The target was the Stage 0 sporulation protein A homolog from Heliorestis.

Target sequence: MTSAERKENKQAILLAEDSSVQQLVIVRQLKKLGYTNLTTVSNGQEAMAMVKAYEYALILMDCEMPILDGFEATLLIRDYEFKLGRHTPIIAVSGHSFDNNAQRYLEKGMDDCLIKPIKIEELKILLEKYLS

Starting binder sequence: QNPERRRELEKIVKDLAEAADRFLKVPVDLKSPRSQGRARILVRAMRRRLELAEEISPESVEILRKYKPIFKKILQ

All structures and effects on binding reported here were computed rather than measured.

## Mutant 1

When A45S and R49V were put into the starting binder, the first template, predicted affinity fell sharply. Binder Ala45 had rested against target Glu72, while binder Arg49 had formed a salt bridge with that glutamate and a hydrogen bond to the target Ile67 backbone. The mutant could not be placed reliably. Valine's inability to make either bond was a plausible cause, although the serine may have contributed.

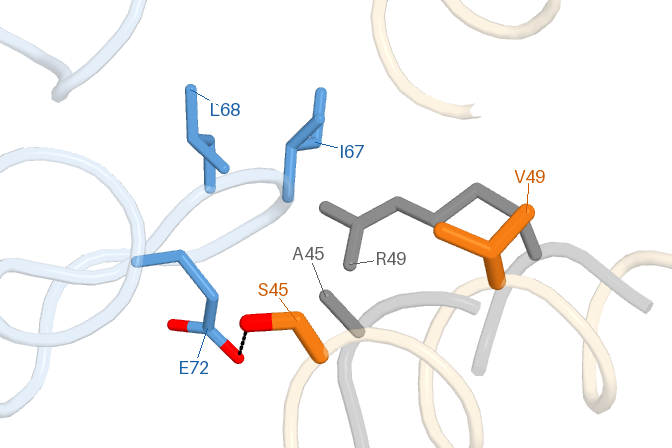
A45S and R49V near target Ile67, Leu68 and Glu72, with old side chains gray, new ones orange and target residues blue. Here and below, any dashes link polar atoms that lie close in one sampled model; only those that persist from model to model count as bonds in the text.

## Mutant 2

With K11R and A19F introduced, modelled affinity dropped steeply. Binder Lys11 had only grazed target Gln45, whereas binder Ala19 had lain against target Asp79. No dependable complex emerged, perhaps because a phenyl ring crowded the alanine's site.

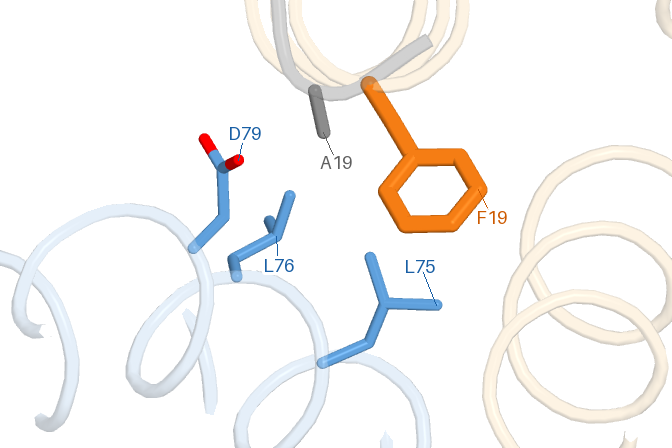
A19F laid onto the template's pose, beside target Leu75, Leu76 and Asp79.

## Mutant 3

The predicted consequence of D15W, R22N and R34K for complex formation was a large gain, and this mutant became the template. In the binder's first helix, Trp15 exchanged the aspartate's salt bridge to target Lys52 for packing against target Gln45 and Met48, retaining contact with Leu76. Binder Asn22 hydrogen-bonded to target Asp79 in place of a salt bridge, removing a positive charge near target Lys83. R34K gave up only a marginal contact with target Glu107. Greater nonpolar burial and reduced repulsion may both have helped.

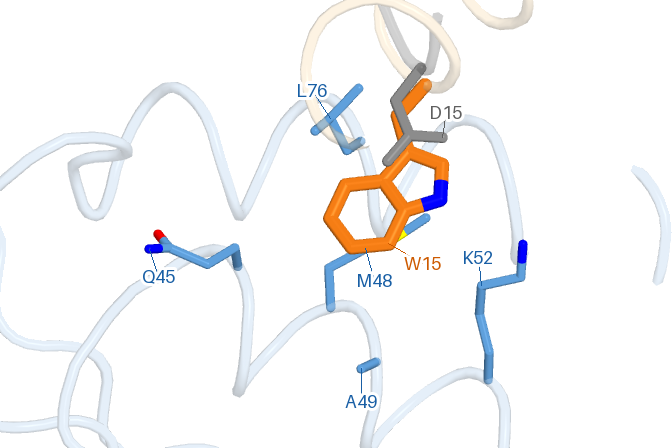
D15W among target Gln45, Met48, Ala49, Lys52 and Leu76.

## Mutant 4

When W15Y and A19Y were placed in the template, expected affinity fell markedly. Binder Tyr15 kept target Leu76 but lost Gln45 and Met48, while binder Tyr19 added target Leu75 and Leu76 to the existing Asp79 contact. Reduced coverage at position 15, excess bulk at 19, or both could have been responsible.

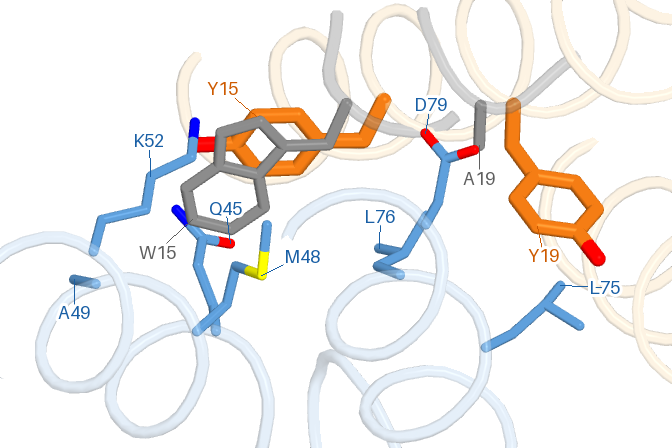
W15Y and A19Y with target Gln45, Met48, Leu75, Leu76 and Asp79.

## Mutant 5

With G37S and A45E introduced, computed affinity declined greatly. Binder Gly37 had scarcely reached target Glu107, but binder Ala45 had sat directly against target Glu72. The mutant's binding mode was unresolved, possibly because a larger, negative side chain was repelled by that glutamate.

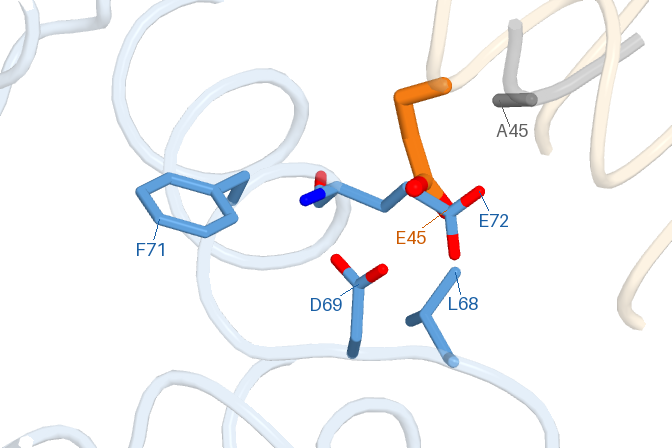
A45E superimposed on the template's pose, near target Leu68, Asp69, Phe71 and Glu72.

## Mutant 6

E8Q and K11Q brought a predicted gain in complex formation and were carried forward. Where binder Glu8 had only brushed target Gln45, Gln8 hydrogen-bonded to it and packed against both it and target Ile67. Binder Gln11 lightly touched target Gln45, whereas the lysine had lacked a stable partner. Binder Trp15 also extended onto target Ala49 and Lys52. A neutral amide at position 8 may have suited this polar site better than a carboxylate, though E8Q was not tested alone.

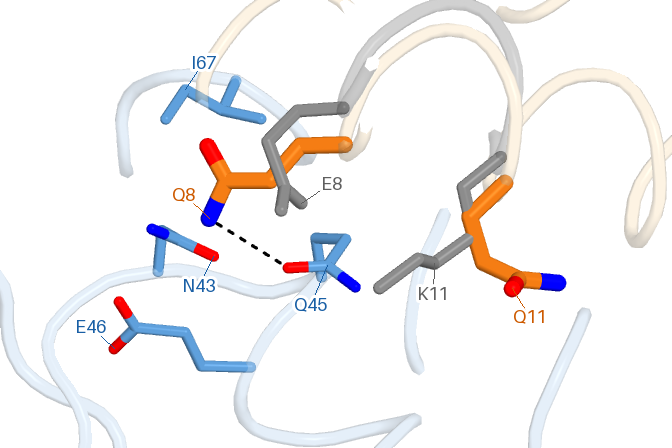
E8Q and K11Q beside target Asn43, Gln45, Glu46 and Ile67.

## Mutant 7

When I12V, L16F and K73R were put into the new template, predicted affinity fell. Binder Val12 kept target Gln45 and Leu68 but lost Ile67. Binder Phe16 packed against target Leu68, Glu72 and Leu76, where leucine had merely skimmed the last, and binder position 73 stayed outside the interface. These contacts did not explain the decline.

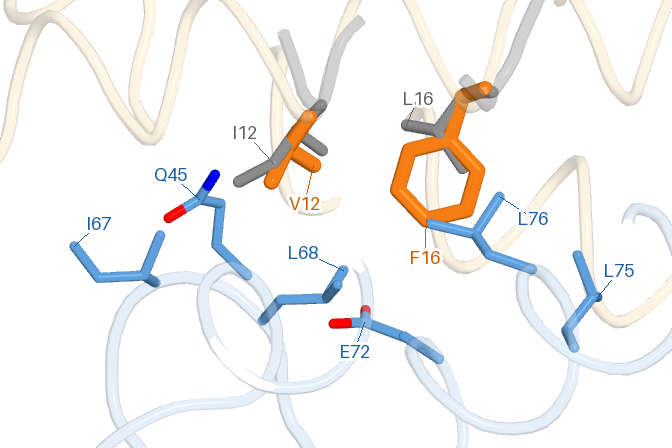
I12V and L16F with target Gln45, Ile67, Leu68, Glu72 and Leu76.

## Mutant 8

With Q1S, A45G and R48K introduced, modelled affinity held roughly steady, and the template was retained. Binder position 1 had no lasting target contact in either form. Binder Gly45 lost most of alanine's packing against target Glu72, but binder Lys48 preserved the salt bridges to target Asp69 and Glu72, suggesting that either basic side chain could serve there.

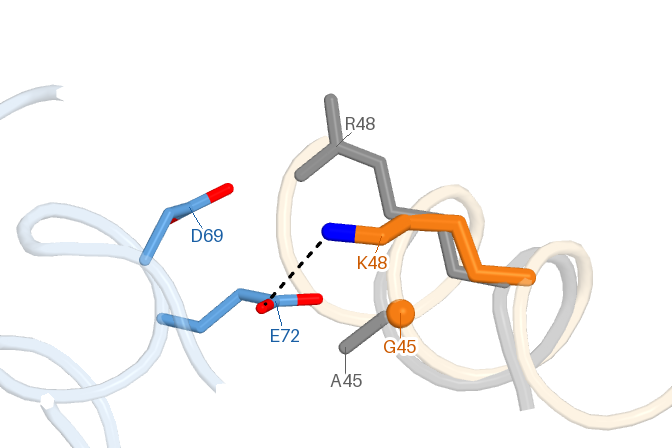
R48K and A45G beside target Asp69 and Glu72.

## Mutant 9

For L42K and A45G, the computed result was a large loss in complex formation. Binder Leu42 and Ala45 had leaned on target Leu75 and Glu72, respectively, and the mutant gave no trustworthy arrangement. Because A45G had been tolerated in mutant 8, the likelier cause was a charged lysine facing the target's hydrophobic leucine.

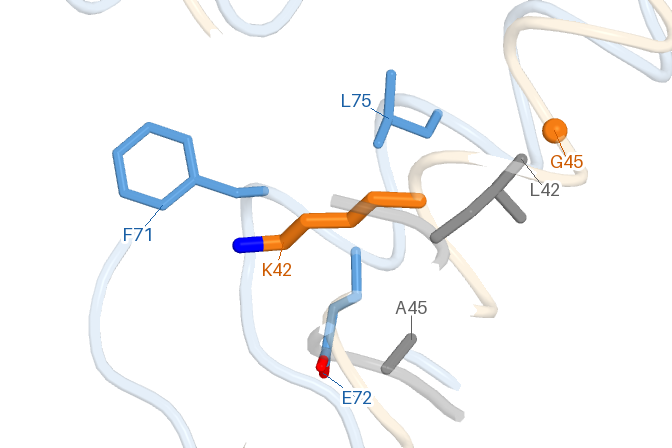
L42K and A45G near target Phe71, Glu72 and Leu75.

## Mutant 10

When L16F and I41D were put into the binder, expected affinity changed little, and neither was kept. Binder Ile41 had packed against target Glu72, Leu75 and Lys108; the aspartate retained Leu75 and formed a salt bridge with Lys108. Binder Phe16 again broadened the packing around target Leu76, while binder Arg44 lost its bridge to target Asp69. Gains and losses may have cancelled.

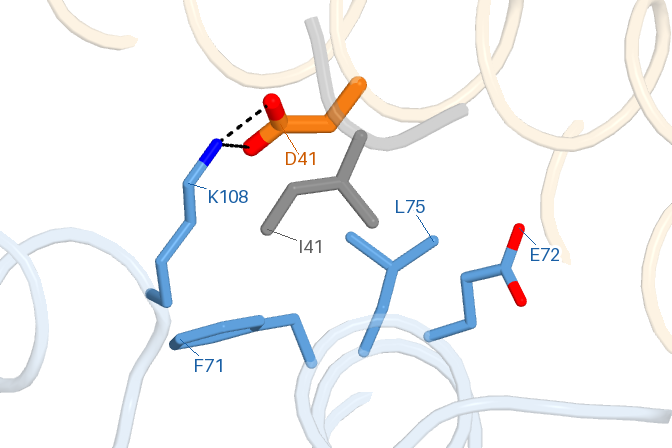
I41D with target Phe71, Glu72, Leu75 and Lys108.

## Mutant 11

With L16V, R44K and R48K introduced, predicted affinity decreased. Binder Val16, like leucine, hardly met target Leu76. The lysines preserved the arginines' salt bridges, from binder position 44 to target Asp69 and from 48 to target Asp69 and Glu72. The contacts therefore offered no clear explanation.

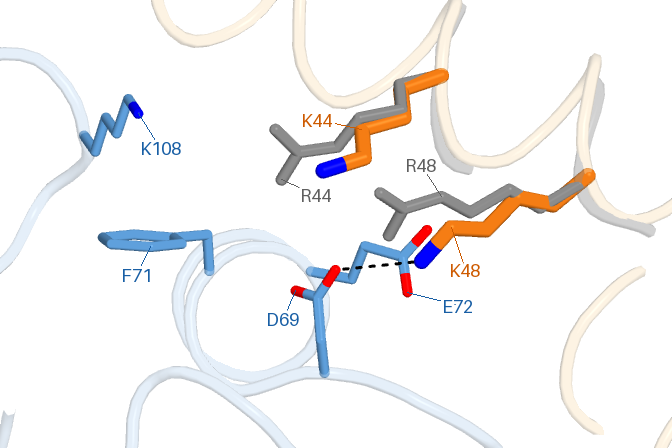
R48K and R44K near target Asp69, Phe71, Glu72 and Lys108.

## Mutant 12

The modelled effect of I41L, R48E and R49V on complex formation was a severe loss. Binder Ile41 had packed around target Leu75, Arg48 had paired with target Asp69 and Glu72, and Arg49 had engaged target Glu72 and the Ile67 backbone. No credible complex was obtained, probably because reversing one charge and removing another left this acidic patch poorly matched, although I41L could not be excluded.

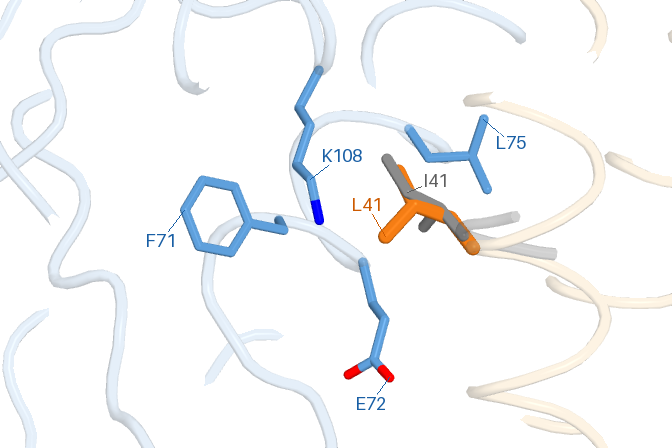
I41L beside target Phe71, Glu72, Leu75 and Lys108.

## Mutant 13

When I12W and R44F were placed in the template, computed affinity fell sharply. Binder Ile12 had nestled among target Gln45, Ile67 and Leu68, and binder Arg44 had paired with target Asp69. The mutant's placement was uncertain. Tryptophan may have been too bulky, and phenylalanine could not supply a salt bridge.

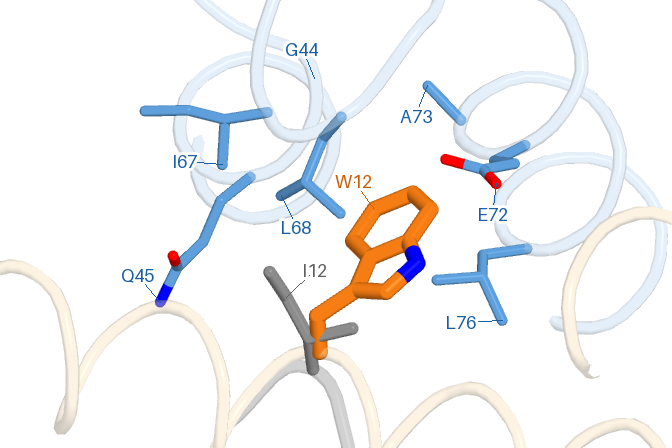
I12W among target Gln45, Ile67, Leu68, Glu72 and Leu76.

## Mutant 14

With L16N, R44M and R49Q introduced, expected affinity dropped substantially. Binder position 16 remained marginally in touch with target Leu76. Binder Met44 lost the bridge to target Asp69, and binder Gln49 lost both the bridge to target Glu72 and the bond to the Ile67 backbone. Neutral side chains apparently served this acidic surface poorly.

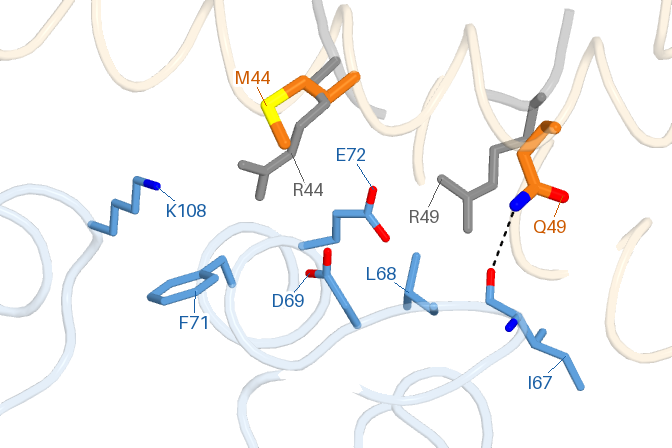
R49Q and R44M with target Ile67, Asp69 and Glu72.

## Mutant 15

I12V and G37A yielded a predicted gain in complex formation, and the mutant became the template. Binder Val12 released target Ile67, which binder Arg5 took up, and binder Gln8 added hydrogen bonds to target Asn43 and Glu46. Binder Ala37, unlike glycine, just reached target Glu107. The same rearrangement around Val12 had accompanied a decline in mutant 7, so the accompanying replacements evidently mattered; here, alanine may have steadied the binder's second helix.

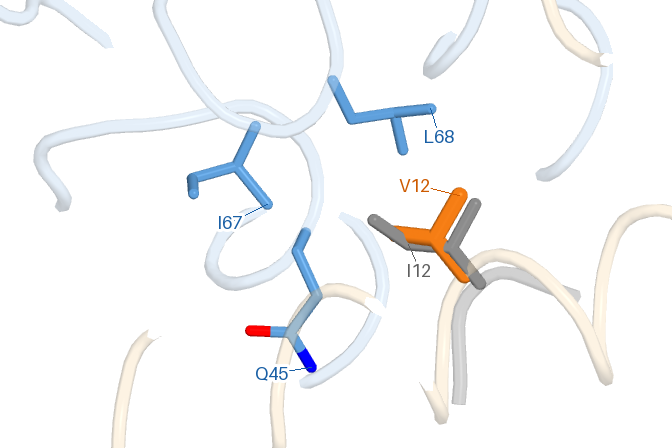
I12V near target Gln45, Ile67 and Leu68.

## Mutant 16

When W15K and R44Y were put into this template, modelled affinity fell steeply. Binder Lys15 kept only target Leu76 from the tryptophan's broad footprint and brought a like charge near target Lys52. Binder Tyr44 traded salt bridges with target Asp69 and Glu72 for packing and a hydrogen bond to Asp69. Binder Gln8 also lost its bonds to target Asn43 and Gln45. Either replacement could have driven the loss.

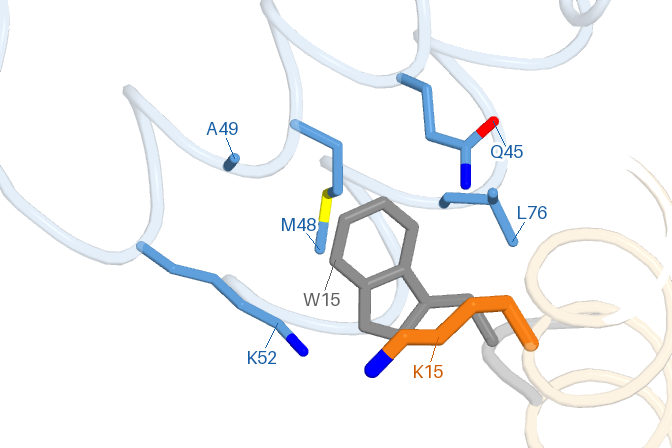
W15K among target Gln45, Met48, Ala49, Lys52 and Leu76.

## Final design

Mutant 15 was the best overall, with predicted binding far stronger than that of the starting binder. It carried E8Q, K11Q, I12V, D15W, R22N, R34K and G37A.

Final binder sequence: QNPERRRQLEQVVKWLAEAADNFLKVPVDLKSPKSQARARILVRAMRRRLELAEEISPESVEILRKYKPIFKKILQ

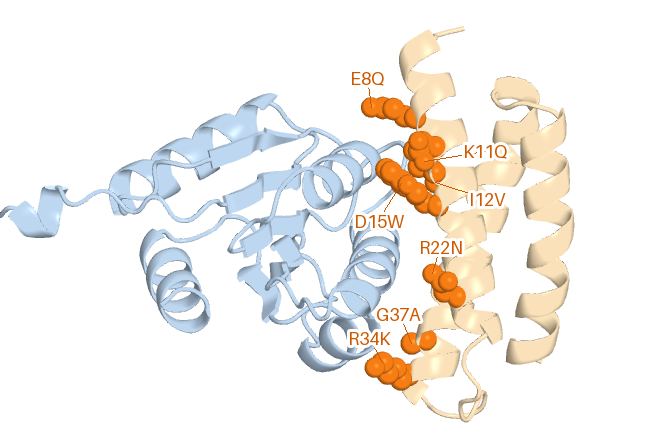
The final complex, with the target pale blue, the binder pale orange and side chains differing from the start as orange spheres.

Because replacements were always combined, preferences at single positions remained inferences. On the binder's first helix, the predictions favored tryptophan at 15 across target Gln45, Met48 and Leu76, a modest aliphatic residue at 12, and neutral amides at 8 and 22 for hydrogen bonds to target Gln45 and Asp79. On the second, they favored positive side chains, preferably arginines, at 44, 48 and 49 against target Asp69 and Glu72, with leucine at 42 against target Leu75. Binder positions 19 and 45 fared best when small. Designs with aromatics at 12 or 19, lysine at 15 or 42, glutamate at 45 or 48, or uncharged residues at 44 or 49 were all predicted to bind much more weakly.